# Side-chain replacements in a minibinder against a Pseudomonas anti-sigma factor antagonist

The target is an anti-sigma factor antagonist from Pseudomonas, possibly one domain of the full protein: MSPMTYFLNDALVVNLDGELDAKSVHDLRPCFEELADAGKSVVLDMSEVSFIDSSGIGAIVFLYKRLVARQFSVSVIGLRPQPRELFMMLRINKTIACHDNLKAFLGRQAHKVAV

The starting binder is a helical miniprotein of 89 residues: NDSKSRFRREATEQLAEFIERIEEVVVKYGLDEEEIEELRKSARKLYEFIHKKLKEEGNEEAADVLAGAYEIIDLNFDKLLKEKRKKKQ

Predicted structure:
Amino acid sequence: MSPMTYFLNDALVVNLDGELDAKSVHDLRPCFEELADAGKSVVLDMSEVSFIDSSGIGAIVFLYKRLVARQFSVSVIGLRPQPRELFMMLRINKTIACHDNLKAFLGRQAHKVAV
Amino acid sequence: NDSKSRFRREATEQLAEFIERIEEVVVKYGLDEEEIEELRKSARKLYEFIHKKLKEEGNEEAADVLAGAYEIIDLNFDKLLKEKRKKKQ
């Protein structure tokens, strides 16, 4: 367990890579449990994630539900074609915010704040 | 491994179909918030029982697959409950 993470504004950005399946989710579980307790909103950068299955999506949903219960958010950026297809198939994109990249995520936040 | 990849795609499609059928039942029979919550509680109890048994026999991969599917199904119940509450307002 050791995905690269960094702070950006009030959110914690988590860089995921490789394949998110049952095996890798098992290894990531301690990290996701720490994120659920961190008291910050999370951005999952999936631009280097080549494959995901329902186990990987379930882990993301687990994190989402834990953070939303504490009034924090989860956003996803950089979905490649295969992960994007599964997000849409399972209707995850209707609940969890998805953006093309970090710039798009930040642009959305700046629009909401700028008055 | 093409056969594993094809199997995982088919299982995901079956999960999506199951979620859709739950929604269809809720709509067709006009289930109210209490009935949807009871379905949600029943699904959680079944999941917890099966997950515990899989863990006890050391089948970690199957337990993780089931946990992922359960989280997605439960998110759909949460969505359905929120839609019912909004319609009452």

All structures and outcomes here come from computational prediction, and real binding may differ.

The site is largely helical and combines nonpolar residues, including Ile57, Val61, Leu86, Met89 and Leu90, with charged ones, including Lys65 and the loop residues Asp53 and Arg91. Helix 1 of the binder lies across target Leu86, Met89 and Leu90, while helix 3 covers the stretch from Ser54 to Lys65. The starting design serves as the current lead until a variant improves on it.

## Trial 1: I72Y+L75M

These two helix 3 replacements are predicted to impair binding severely. In the current lead, Ile72 nestles among target Ser54, Ile57, Gly58 and Leu90, and Leu75 rests against Val61, Tyr64, Lys65 and Thr95. The variant cannot be placed reliably on the target. Tyrosine may be too large for the space beside Gly58, although the methionine could also contribute.

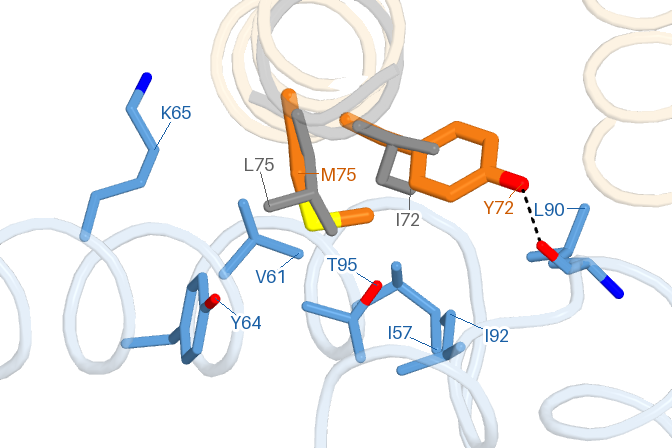
I72Y+L75M near target Ile57, Val61, Tyr64 and Leu90, with old side chains in gray, new ones in orange and target residues in blue. Dashes in these pictures mark polar contacts in a single prediction; the description keeps to bonds found in a majority of the models.

## Trial 2: L15Y+E23D

This pair in helix 1 is expected to hurt badly. Binder Leu15 ordinarily contacts target Leu90, and Glu23 forms a salt bridge with Arg91, but no dependable binding arrangement emerges for the variant. The aromatic ring may crowd the interface, or the shorter aspartate may fall short of its partner.

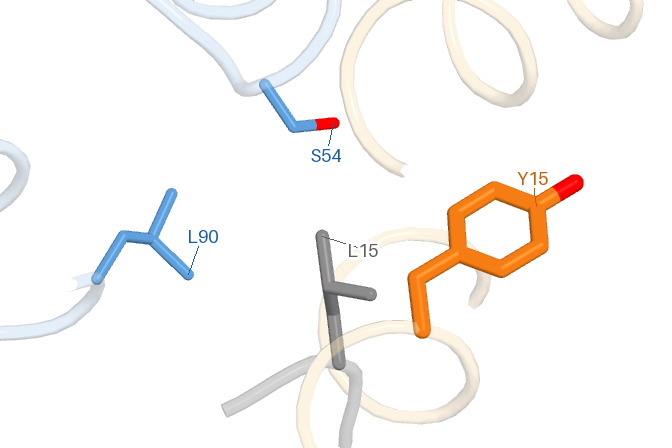
L15Y near target Ser54 and Leu90, with the variant superimposed on the earlier design's pose.

## Trial 3: E38A+K45A

With two alanines introduced into helix 2, predicted binding is essentially unchanged. Neither position makes a lasting target contact before or after, which probably explains why the charges can go. The replacements are not kept.

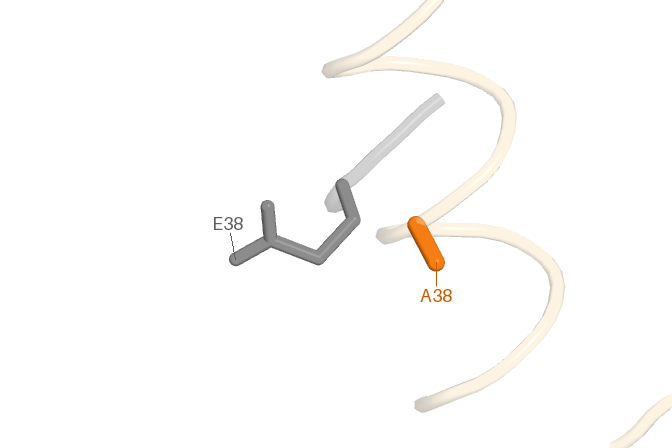
E38A, with no target residue close enough to be shown.

## Trial 4: T12Q+V27A

The binder with these helix 1 replacements is predicted to bind more tightly and becomes the current lead. Thr12 lay against target Leu86, Met89 and Leu90. The longer Gln12 still meets Leu86, but also reaches Asp53 and Ser54 and hydrogen bonds to the Ser54 backbone. Position 27 stays off the interface, so the glutamine is the likelier source of the gain.

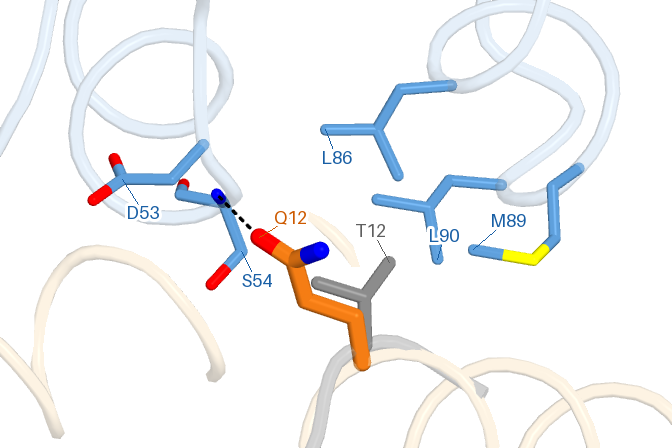
T12Q among target Asp53, Ser54, Leu86, Met89 and Leu90.

## Trial 5: E13Y+I19Y

Placing two tyrosines in helix 1 is predicted to weaken binding greatly. Glu13 only grazed target Met89, as Ile19 did Leu90 and Arg91; now Tyr13 leans on Met89 and Tyr19 on Arg91. However, the hydrogen bonds from binder Gln12 and Asn76 to the target backbone disappear. The rings may gain local contact at the expense of the overall fit.

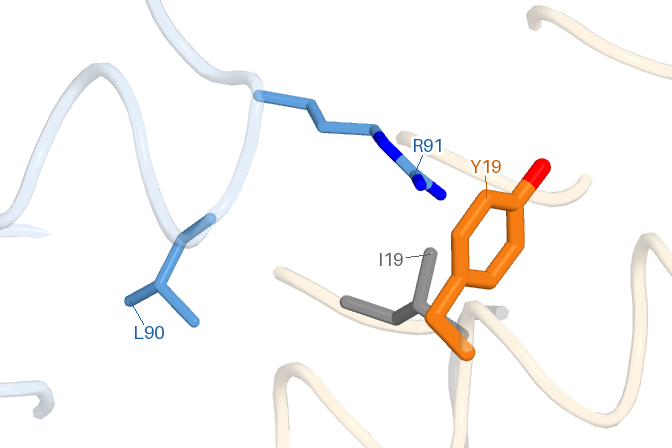
I19Y beside target Leu90 and Arg91.

## Trial 6: R8V

Valine at position 8 of helix 1 is expected to hurt. Arg8 lies against target Asp53 and forms a salt bridge with it, whereas Val8 merely brushes Phe51 and Asp53. The short, uncharged side chain cannot pair with the aspartate, a plausible reason for the decline.

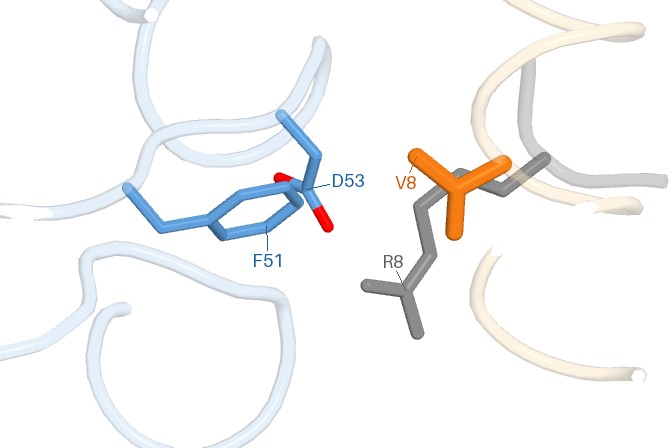
R8V near target Phe51 and Asp53.

## Trial 7: A16I

A16I, in helix 1, is predicted to improve binding and joins the current lead. Ala16 contacted target Met89, while isoleucine extends to Leu90 as well. Binder Ile19 also settles against Leu90. The added nonpolar bulk appears to fill spare room over this hydrophobic patch.

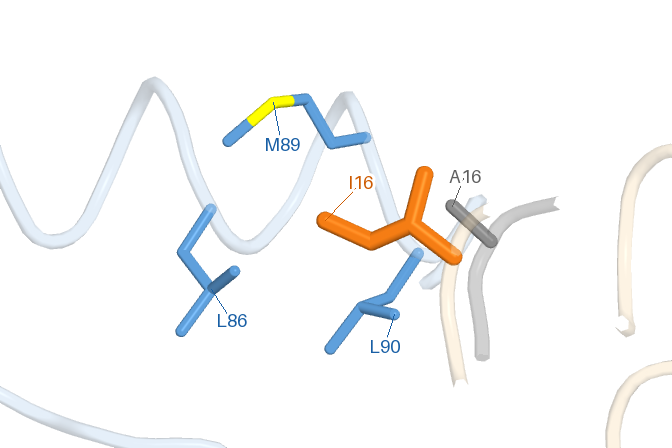
A16I facing target Leu86, Met89 and Leu90.

## Trial 8: Q12T

With threonine restored at position 12, the binder is predicted to bind far more weakly. The hydrogen bond from Gln12 to target Ser54 is lost, Thr12 meets Met89 instead of Leu86, and the binder shifts. Binder Leu15 and Ile19 leave Leu90, and Glu20 takes over from Glu23 in pairing with Arg91. Binder Asp64 bonds to the Ser54 backbone but approaches the similarly charged Asp53. This single replacement supports a role for Gln12 in positioning the binder.

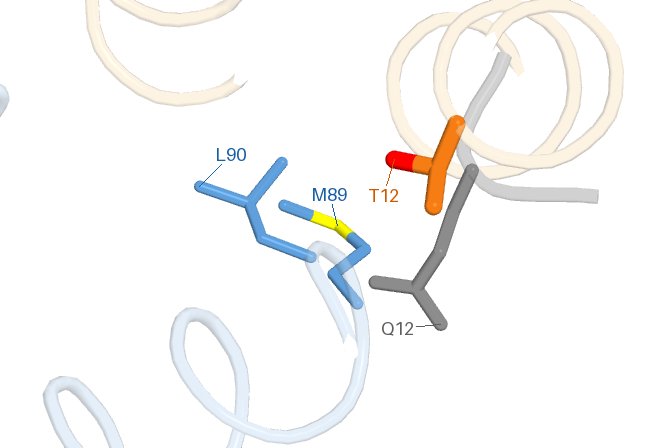
Q12T near target Met89 and Leu90, with the old binder superimposed on the new pose.

## Trial 9: I16W+V65I

Enlarging one residue in helix 1 and another in helix 3 is expected to hurt greatly. Binder Ile16 had covered target Met89 and Leu90, and Val65 had skimmed Ser55; the variant has no credible modelled placement. Tryptophan may overfill the space that suits isoleucine, though its effect cannot be separated from that of V65I.

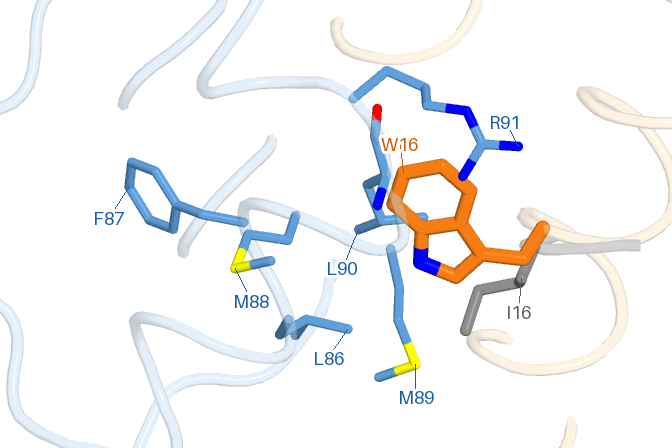
I16W near target residues Leu86 through Arg91, with the variant superimposed on the earlier design's pose.

## Trial 10: L15K+I19Q

Predicted binding is severely impaired by these polar replacements in helix 1. Binder Leu15 and Ile19 both shield target Leu90 in the current lead, and without them the arrangement of the complex becomes uncertain. Burying a charge or an amide against leucine is costly, which may account for the loss.

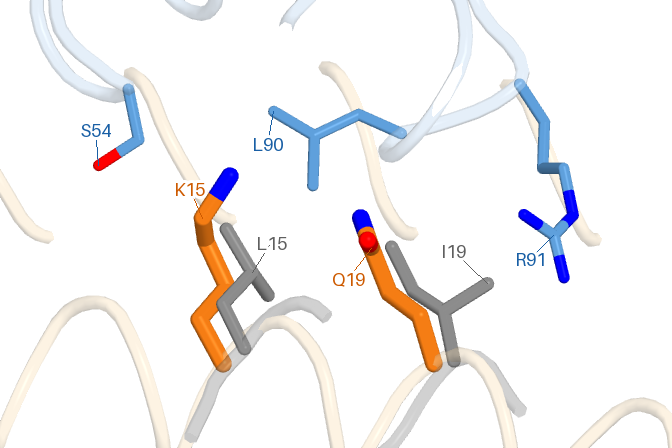
L15K+I19Q near target Ser54, Leu90 and Arg91, with the variant superimposed on the earlier design's pose.

## Trial 11: N76L

The N76L variant, altered in helix 3, is predicted to bind more weakly. Asn76 hydrogen bonds to the backbone of target Leu90 and touches Arg91, but leucine holds no persistent contact. Binder Ile16 also loses Leu90, and Glu71 loses Phe62. The small amide seems to provide a fit that a nonpolar group of similar size cannot.

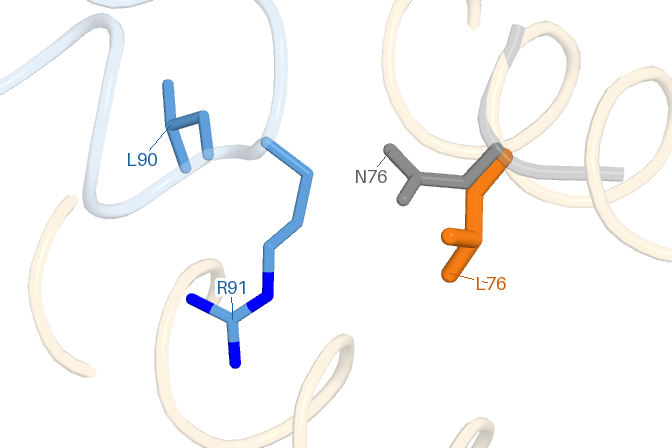
N76L beside target Leu90 and Arg91.

## Trial 12: E23M+K79R

Together, these replacements in helices 1 and 3 are expected to help, and both enter the current lead. Met23 gives up the salt bridge with target Arg91 and lies along its side chain instead. Binder Ile19 gains contact with Arg91 as Asn76 loses it. Arg79, like the lysine before it, touches target Lys94 and sits near the positive charge of Arg91. These contacts do not clearly explain the gain.

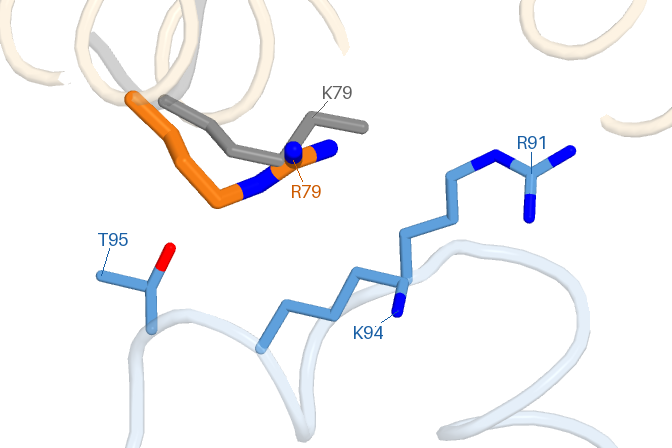
K79R near target Arg91, Lys94 and Thr95.

## Trial 13: N76Q

Lengthening the amide side chain at position 76 is predicted to impair binding. Gln76 preserves the hydrogen bond to the target Leu90 backbone, yet binder Ile19 loses contact with Leu90. Taken with N76L, this suggests that the position needs both the polarity and the short reach of asparagine.

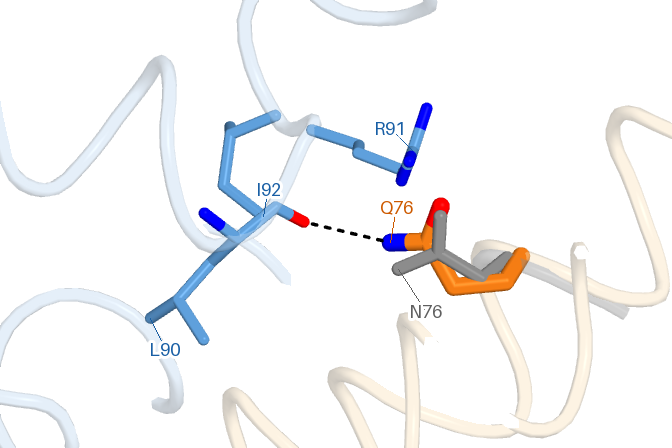
N76Q beside target Leu90, Arg91 and Ile92.

## Trial 14: M23E+K84Q

This combination makes little difference to predicted binding and is not carried forward. Glu23 stays against target Arg91 and restores the salt bridge. Binder Asn76 and Arg79 gain contact with Arg91 while Ile19 loses it, and Arg79 nears the positive charge of target Lys94. Position 84 in helix 3 remains off the interface. Position 23 thus appears to accept either glutamate or methionine.

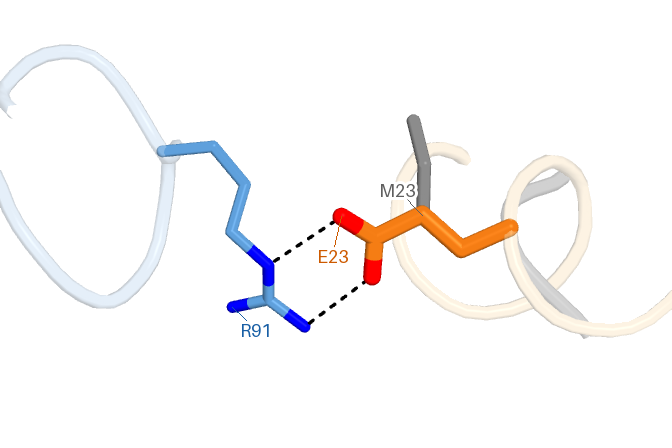
M23E beside target Arg91.

## Trial 15: I19A+D74E

The binder carrying this pair is predicted to bind much more weakly. Ile19 covered target Leu90 and Arg91, but alanine scarcely reaches Leu90. In helix 3, Glu74 fails to keep the salt bridge that Asp74 made with target Lys65. Binder Glu71 also loses its backbone hydrogen bond with Lys65, and Ile72 leaves Gly58. Both helices lose contacts, so either replacement could be responsible.

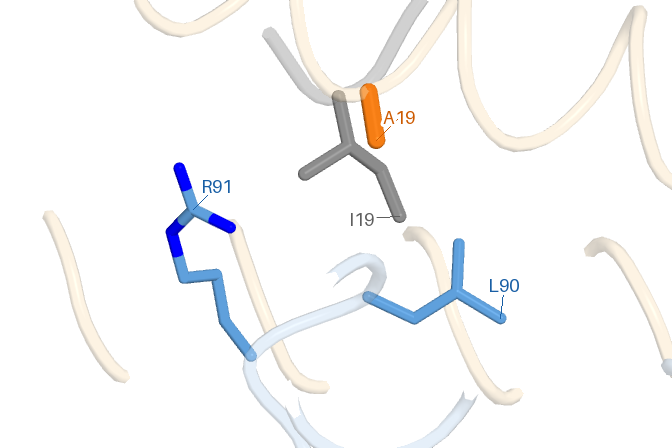
I19A near target Leu90 and Arg91.

## Trial 16: L15M+D74W

These replacements are expected to hurt substantially. Met15 contacts target Leu90 as leucine did, while Trp74 rests against Lys65 in place of the salt bridge. Binder Glu71 gains Gly58 and Leu75 gains Ile92, but the backbone hydrogen bond between Glu71 and Lys65 and the contact of Ile72 with Gly58 vanish. The same losses accompanied D74E, hinting that Asp74 helps seat helix 3, although neither trial isolates it.

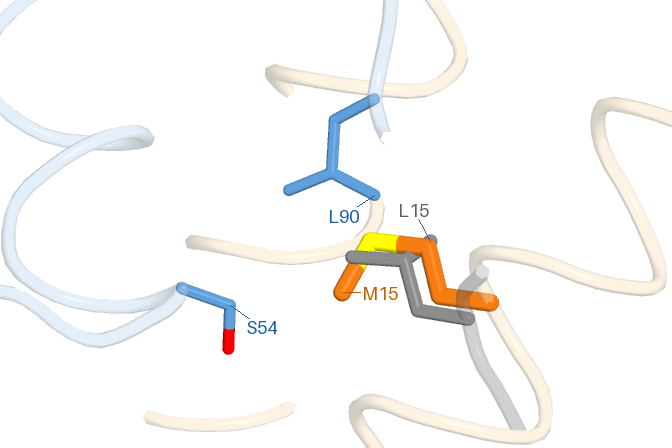
L15M near target Ser54 and Leu90.

## The final design

The best design is the lead from trial 12, carrying T12Q+A16I+E23M+V27A+K79R. It is predicted to bind far more tightly than the starting binder, with a confidently modelled interface.

Its sequence is: NDSKSRFRREAQEQLIEFIERIMEVVAKYGLDEEEIEELRKSARKLYEFIHKKLKEEGNEEAADVLAGAYEIIDLNFDRLLKEKRKKKQ

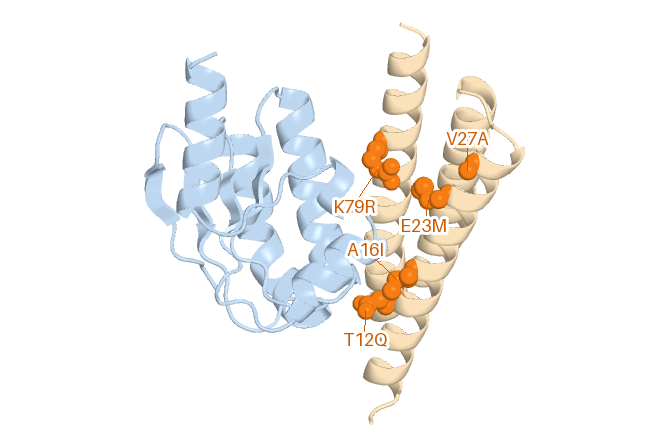
The final complex, with the target in pale blue, the binder in pale orange and side chains that differ from the start as orange spheres.

## What this target wants from a binder

The predictions favor medium-sized aliphatic side chains over the target's nonpolar surface. Binder Leu15, Ile16 and Ile19 cover Leu90 and its neighbors, Ile72 fits beside Ile57 and Gly58, and Leu75 meets Val61 and Tyr64. Among these, only the advantage of isoleucine over alanine at position 16 is tested alone.

They also favor polar groups of suitable length, with binder Gln12 bonding to the backbone of target Ser54 and Asn76 to that of Leu90. Binder Arg8 is preferred to valine near Asp53, although its salt bridge is not a steady feature of the final model. The acidic Glu71 and Asp74 pair with target Lys65, and Glu20 with Arg91. Position 23 appears more flexible, and Arg79 is tolerated despite nearby positive charge.

The replacements to avoid, on these predictions, are threonine at position 12, leucine or glutamine at 76, and valine at 8. Paired replacements also argue against aromatic rings crowded into the interface, polar or very small side chains at the hydrophobic contacts with Leu90, and the removal of Asp74.